Nanobody variants against a bacterial thioesterase domain-containing protein

Target, a bacterial thioesterase domain-containing protein: MDFEAEIEIEIPFYDVDLAGIVWHGNYVKYFEVARCVLLDKLNYNYIDMKESGFFWPVIDIRLRYVNPAKFKQKISVRAAIKEWENRLKINYLIVDTETGNRLIRGYSVQVAVDIMSGEMLFASPPILFEKLGLKAP

Starting nanobody, numbered sequentially rather than by an antibody scheme: QLQLVESGGGLVQAGGSMRLSCAASRNIYYMRVGWHRQAPGKQRELVAKILLTVITYADSVKGRFTISRDNTKNTVYLQMNSLKVEDTAVYYCAALDVLRFARYWGQGTQVTVSS

Computed backbone of the complex, before any changes:
Amino acid sequence: MDFEAEIEIEIPFYDVDLAGIVWHGNYVKYFEVARCVLLDKLNYNYIDMKESGFFWPVIDIRLRYVNPAKFKQKISVRAAIKEWENRLKINYLIVDTETGNRLIRGYSVQVAVDIMSGEMLFASPPILFEKLGLKAP
Amino acid sequence: QLQLVESGGGLVQAGGSMRLSCAASRNIYYMRVGWHRQAPGKQRELVAKILLTVITYADSVKGRFTISRDNTKNTVYLQMNSLKVEDTAVYYCAALDVLRFARYWGQGTQVTVSS
């Protein structure tokens, strides 16, 4: 099972600012949509996470803006899980689909919070390892 | 608040084709949108879903049904070909706002496939 997903977005007019460039905050949205596709592939999307007894809040996010995206530009958003044992860390890369030029890169970090107790877990719950096809420690 | 209105259902002979439409009251570009169906006496089941460029089909319809979308009309389509009597069901449009974790359902449209 691969731990990555890729989507294509054609930049709509409502994602750009007055300069015709994607407003910088919208890249977080693109990360999240790619993450949703990735988690769907693993059968562990946000609904599944809640049903398993855990919230997975984002506690850290970083974006590096290499080149801006523009109205109608087709971009590829790739998300890949890089850490899972104590936190869910996902790396992102956004490129121009036609040229391959790098636009944005970054990462997000989520941790499991037990819904019943409100406790933030140090180790990821066994269900995450199961969904990744890995043996829980 | 999101409203979903299905149309295009009706009666069709087995082996025929039908296209369902789901018109949304606002922009659904970043939502996961799909079709579910419920036959009499059965549980509602996923038929197809689409989120941007990613599409998933139930095994029972793969190769016969095609989901697509028109972003300018905020509309999602289900093209159903090679229809079978067992495809008879009420078909529901569903949208999941993955950013707000909110799910919406349409009222449903009846599809009846006669032999």

All structures, and all verdicts on whether binding rises, falls or holds, are computed rather than measured.

How does changing binder Tyr29 to Leu affect recognition of the target? Result: Predicted recognition suffers greatly. Tyr29, in CDR1, hydrogen-bonds to the backbone of target Glu10. A leucine side chain cannot form that bond, which may be why the mutant has no reliably modelled position on the target. The starting design remains the parent sequence.

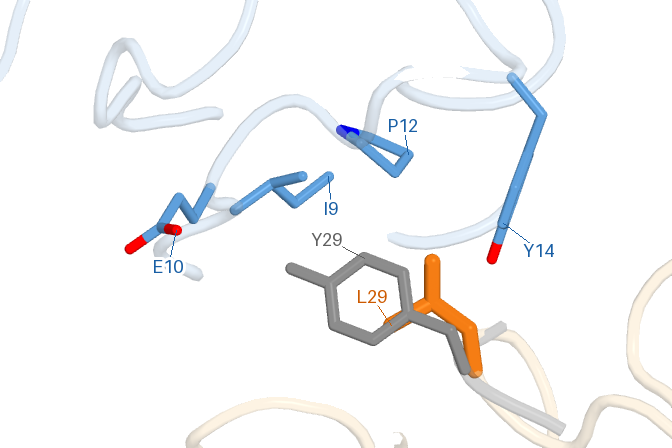
Tyr29 to Leu near target Glu10 and Pro12, with the old side chain gray, the new one orange and target residues blue. These views use one predicted model apiece and draw its polar contacts as dashes; the text goes by what most predictions agree on, which may be fewer bonds.

Does Phe101 to Arg hurt the nanobody's binding? Result: No, it is predicted to help greatly. At this CDR3 position, arginine keeps phenylalanine's contact with target Tyr46 and adds a salt bridge to target Glu32. That pairing seems to outweigh repulsion from nearby target Arg35. This mutant becomes the parent sequence.

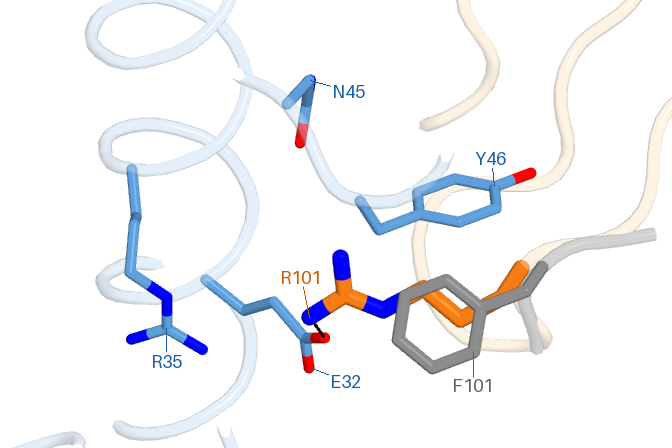
Phe101 to Arg beside target Glu32, Arg35 and Tyr46.

What does binder Tyr30 to Phe do to predicted binding? Result: Decline, and a large one. The CDR1 ring still lies against target Ile9, Lys29, Tyr30 and Val33, but the hydrogen bond to target Asp15 goes with the hydroxyl, probably the main cost. Target Pro12 now touches this ring instead of binder Tyr29. The substitution is dropped.

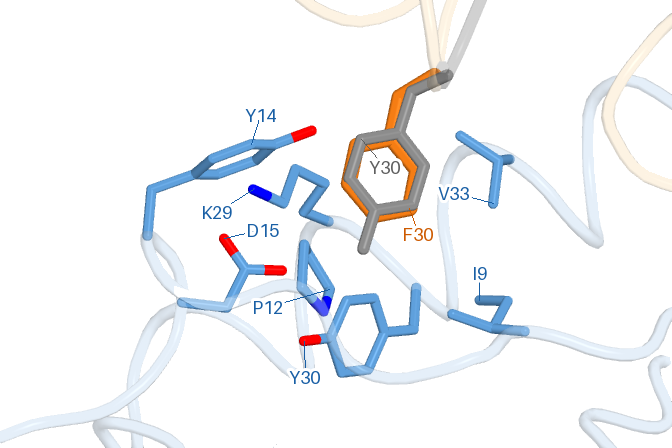
Binder Tyr30 to Phe among target Ile9, Asp15, Lys29, Tyr30 and Val33.

Do binder Tyr29 to Leu, Leu96 to Phe and Ala102 to Phe together improve or worsen binding? Result: They worsen predicted binding sharply. In the parent's CDR3, Leu96 only grazes target Cys36 and Ala102 has no consistent partner. The mutant cannot be placed with confidence and is set aside. Leu29 is damaging alone, so little can be concluded about the phenylalanines.

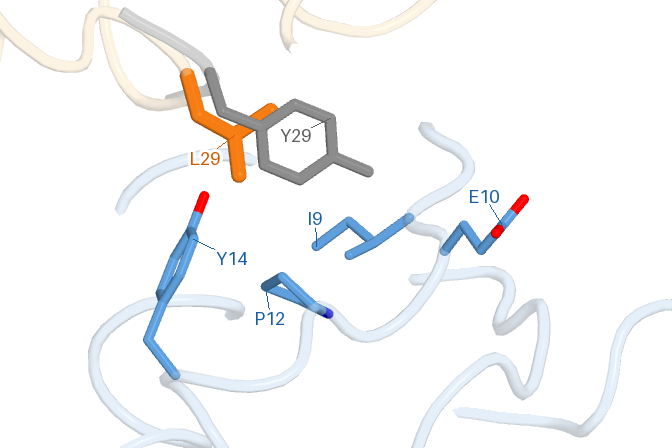
Tyr29 to Leu, laid onto the earlier design's pose, near target Glu10 and Pro12.

What happens to recognition with binder Tyr29 to Val and Arg101 to Trp? Result: It is predicted to suffer badly. The substitutions remove the groups that bond to the target's Glu10 backbone and Glu32 carboxylate. Either loss could contribute, but no dependable bound structure emerges. The parent sequence stands.

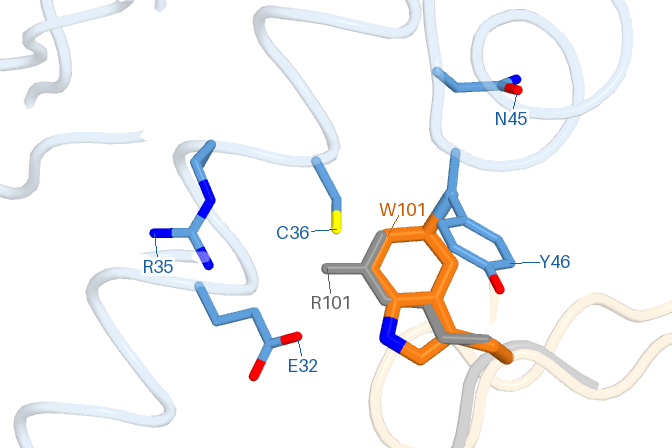
Arg101 to Trp beside target Glu32, Arg35 and Tyr46.

Does binder Thr53 to Asn weaken binding? Result: No, predicted binding improves. This CDR2 residue keeps its packing and backbone hydrogen bond with target Glu8 and now reaches Ile7 on the same strand. Binder Leu52 also meets target Ile7, and binder Tyr30 meets target Pro12, suggesting a closer fit. Asn53 is carried forward.

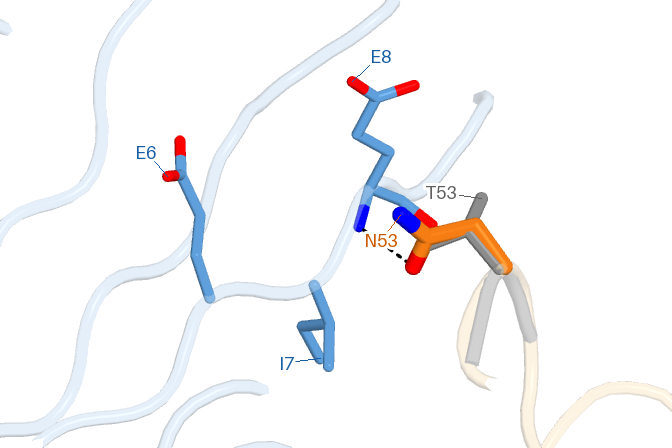
Thr53 to Asn along target Glu6, Ile7 and Glu8.

Which word sums up binder Asn27 to Met with Asn53 to Arg? Result: Decline, a steep one in predicted binding. In the parent, CDR1 Asn27 hydrogen-bonds to target Tyr14, and Asn53 to the backbone of target Glu8. The longer replacements may disturb either site, but the mutant's placement is too uncertain to tell. Both asparagines stay.

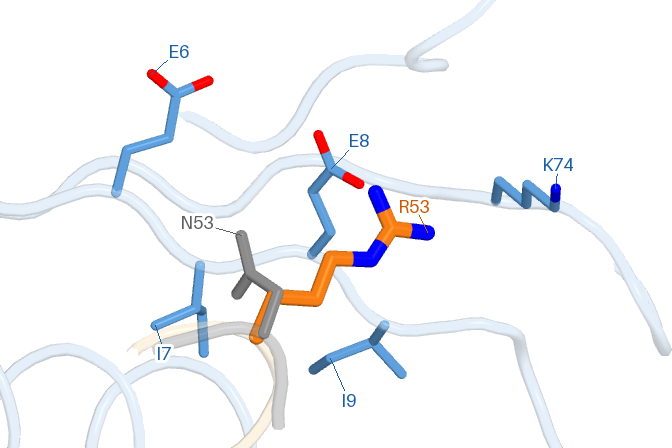
Asn53 to Arg, laid onto the earlier design's pose, near target Glu6, Ile7, Glu8 and Lys74.

Is binding better or worse with binder Leu52 to Phe and Leu99 to Glu? Result: Worse, by prediction. In CDR2, Phe52 retains target Ile7 and Ile9 and adds Val33, which binder Val98 also gains. In CDR3, Glu99 stays against target Lys29 but loses target Glu32. Repulsion between the glutamates is plausible, though neither substitution is tested alone. Neither is kept.

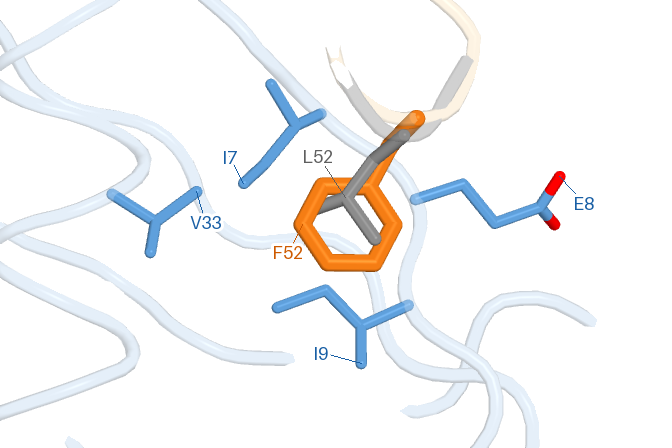
Leu52 to Phe beside target Ile7, Ile9 and Val33.

How does recognition respond to binder Arg32 to Phe, Asn53 to Ser and Arg103 to Tyr? Result: Predicted recognition improves. In CDR1, Phe32 gives up a salt bridge to target Asp40 and lies along that helix at Cys36, Val37 and Asp40. Ser53 keeps only the hydrogen bond to the target's Glu8 backbone, while CDR3 Tyr103 touches target Ile47 as arginine did.

Elsewhere, binder Val98 gains target Val33, and binder Tyr30 and Leu51 lose some packing. Covering the helix's nonpolar patch may explain the gain, but no single substitution can be credited. All three enter the parent sequence.

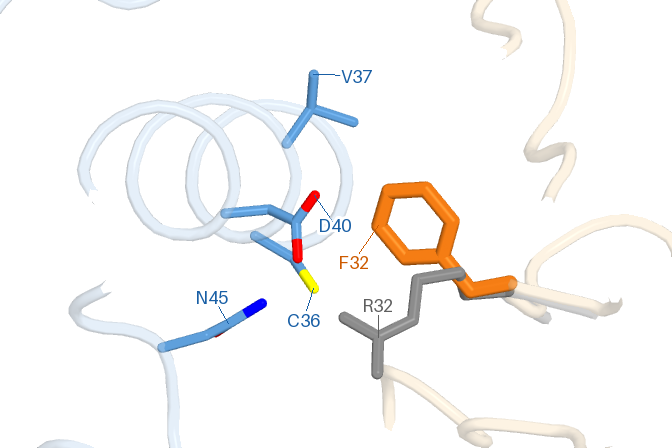
Arg32 to Phe beside target Cys36, Val37 and Asp40.

Do binder Tyr29 to His, Leu96 to Ile and Val98 to Phe hurt binding? Result: Yes, predicted binding falls heavily. His29 only brushes target Glu10 and Tyr14, without the backbone hydrogen bond. Ile96 loses leucine's contact with target Tyr46, and Phe98 keeps target Cys36 but not Glu32 or Val33. The damage may therefore come from both loops, and the mutant is discarded.

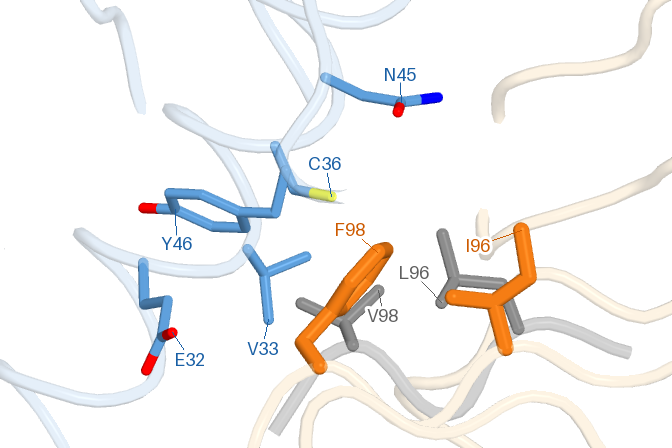
Val98 to Phe and Leu96 to Ile near target Glu32, Val33, Cys36 and Tyr46.

What follows from binder Tyr29 to Leu, Leu51 to Ile and Arg101 to Leu? Result: Decline, with predicted binding far weaker. The new side chains preserve the old packing: Leu29 with target Pro12, Ile51 in CDR2 with target Val33 and Val37, and Leu101 with target Tyr46. The bonds to target Glu10 and Glu32 vanish, however, and binder Val98 loses contacts. Packing apparently cannot replace the polar interactions. The parent sequence is retained.

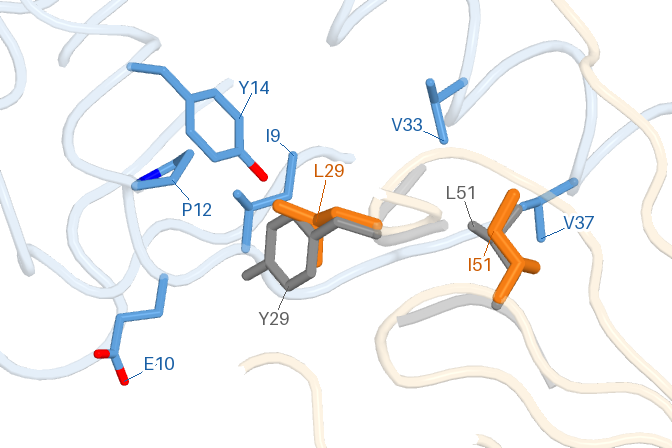
Tyr29 to Leu and Leu51 to Ile with target Glu10, Pro12, Val33 and Val37.

Does binder Tyr103 to Glu improve or worsen binding? Result: Neither; the prediction looks neutral. Tyrosine rests on target Ile47, whereas glutamate finds no lasting partner, so that contact seems to matter little. Tyr103 stays.

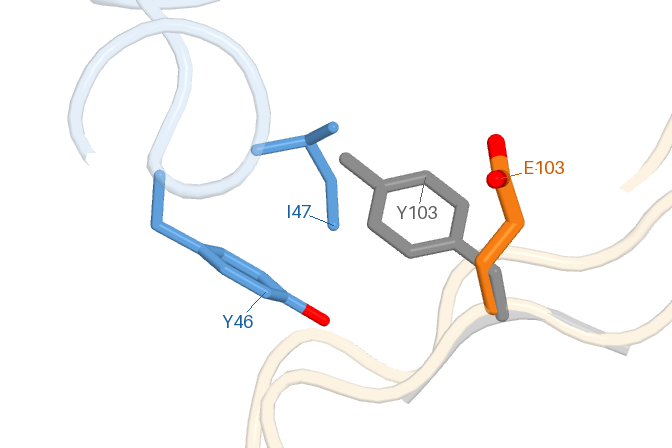
Tyr103 to Glu near target Tyr46 and Ile47.

What effect does binder Lys49 to Ser have on recognition? Result: Modelled recognition suffers severely. Lys49, in CDR2, forms a salt bridge with target Asp40, and without it no trustworthy pose is found. Short, neutral serine probably leaves that acid unpaired, since binder Arg32 is already gone. Lys49 is kept.

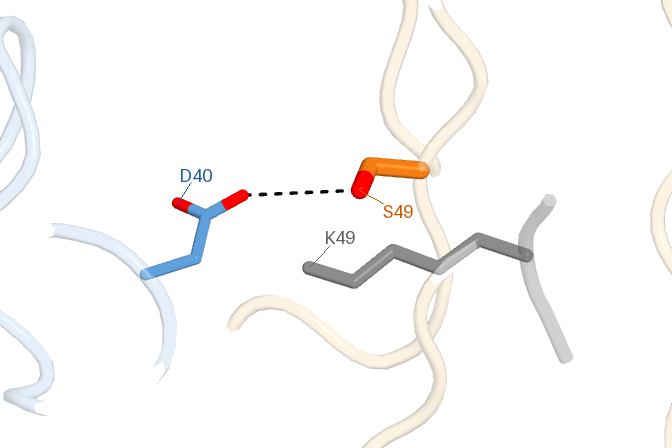
Lys49 to Ser beside target Asp40.

Is binding harmed by binder Tyr29 to Leu with Arg101 to Leu? Result: Yes, it is predicted to be much weaker. Leu29 loses the bond to target Glu10 and merely skims target Pro12 and Tyr14. Leu101 keeps target Tyr46 but cannot pair with target Glu32. The pair is thus costly even with binder Leu51 intact, and it is not adopted.

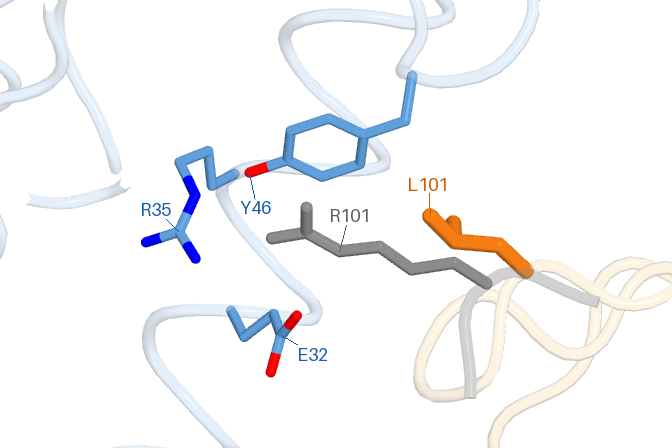
Arg101 to Leu beside target Glu32, Arg35 and Tyr46.

What verdict describes binder Ser53 to Asn with Leu99 to Phe? Result: Improvement, in predicted binding. Asn53 regains packing with target Ile7 and Glu8, and binder Leu52 returns to target Ile7. Phe99 spans target Lys29, Glu32 and Val33, where leucine reached only Lys29, although binder Tyr30 loses touch with that lysine. Broader packing at either site may help, and both substitutions are carried forward.

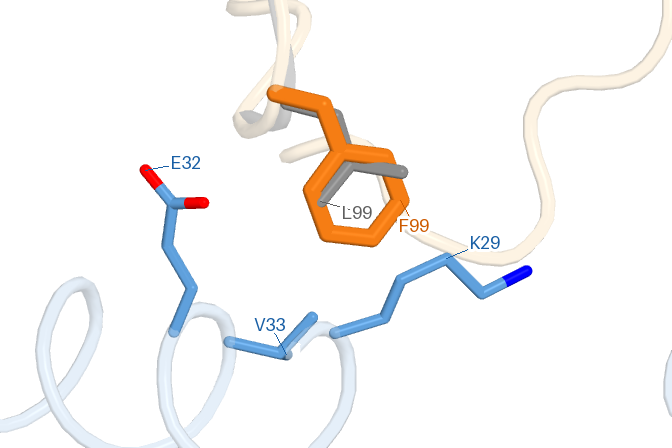
Leu99 to Phe beside target Lys29, Glu32 and Val33.

Does binder Tyr30 to Val strengthen or weaken binding? Result: It greatly weakens predicted binding. Valine keeps target Val33 but loses target Ile9 and Tyr30 and the hydrogen bond to target Asp15. Binder Asn27 and Tyr29 also part from target Tyr14 and Pro12, respectively, suggesting that the tyrosine helps seat CDR1. The parent sequence is unchanged.

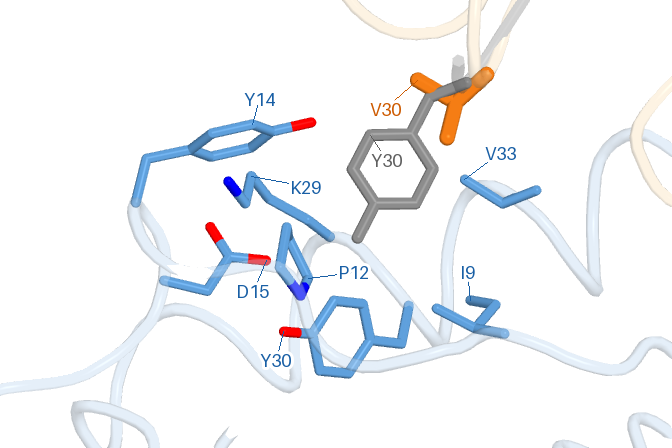
Binder Tyr30 to Val among target Ile9, Asp15, Tyr30 and Val33.

The top-ranked design carries Arg32 to Phe, Thr53 to Asn, Leu99 to Phe, Phe101 to Arg and Arg103 to Tyr. It is predicted to bind far better than the start, with a confidently modelled interface.

Its sequence: QLQLVESGGGLVQAGGSMRLSCAASRNIYYMFVGWHRQAPGKQRELVAKILLNVITYADSVKGRFTISRDNTKNTVYLQMNSLKVEDTAVYYCAALDVFRRAYYWGQGTQVTVSS

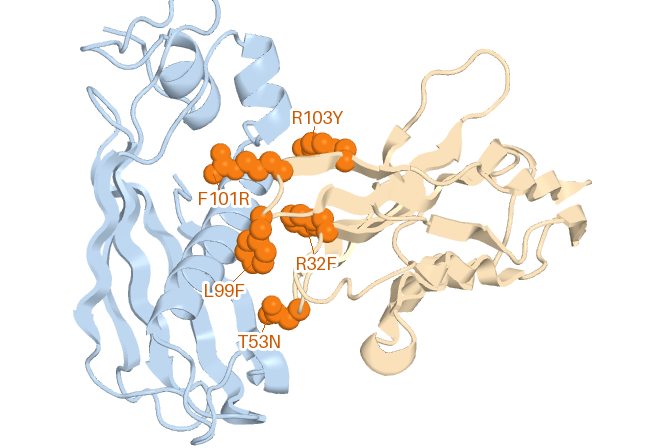
The whole final complex, with the target pale blue, the binder pale orange and side chains that differ from the start as orange spheres.

Against this target, the predictions favor polar anchors around a nonpolar centre. The binder's anchors are Tyr29 for the target's Glu10 backbone, Tyr30 for target Asp15, Lys49 for target Asp40 and Arg101 for target Glu32. Binder Asn53 suits the target strand at Ile7 and Glu8. Nonpolar binder residues Phe32, Leu51, Val54, Val98 and Phe99 cover the target helix around Val33, Cys36 and Val37, though both phenylalanines are supported only in combination with other substitutions. Binder position 103 appears tolerant.

The predictions argue against replacing either CDR1 tyrosine or Lys49, and against trading the charge of Arg101 for packing alone. More tentatively, since the evidence comes from combined substitutions, they disfavor an acid at binder position 99, a bulky ring at 98 and long side chains at 27 and 53.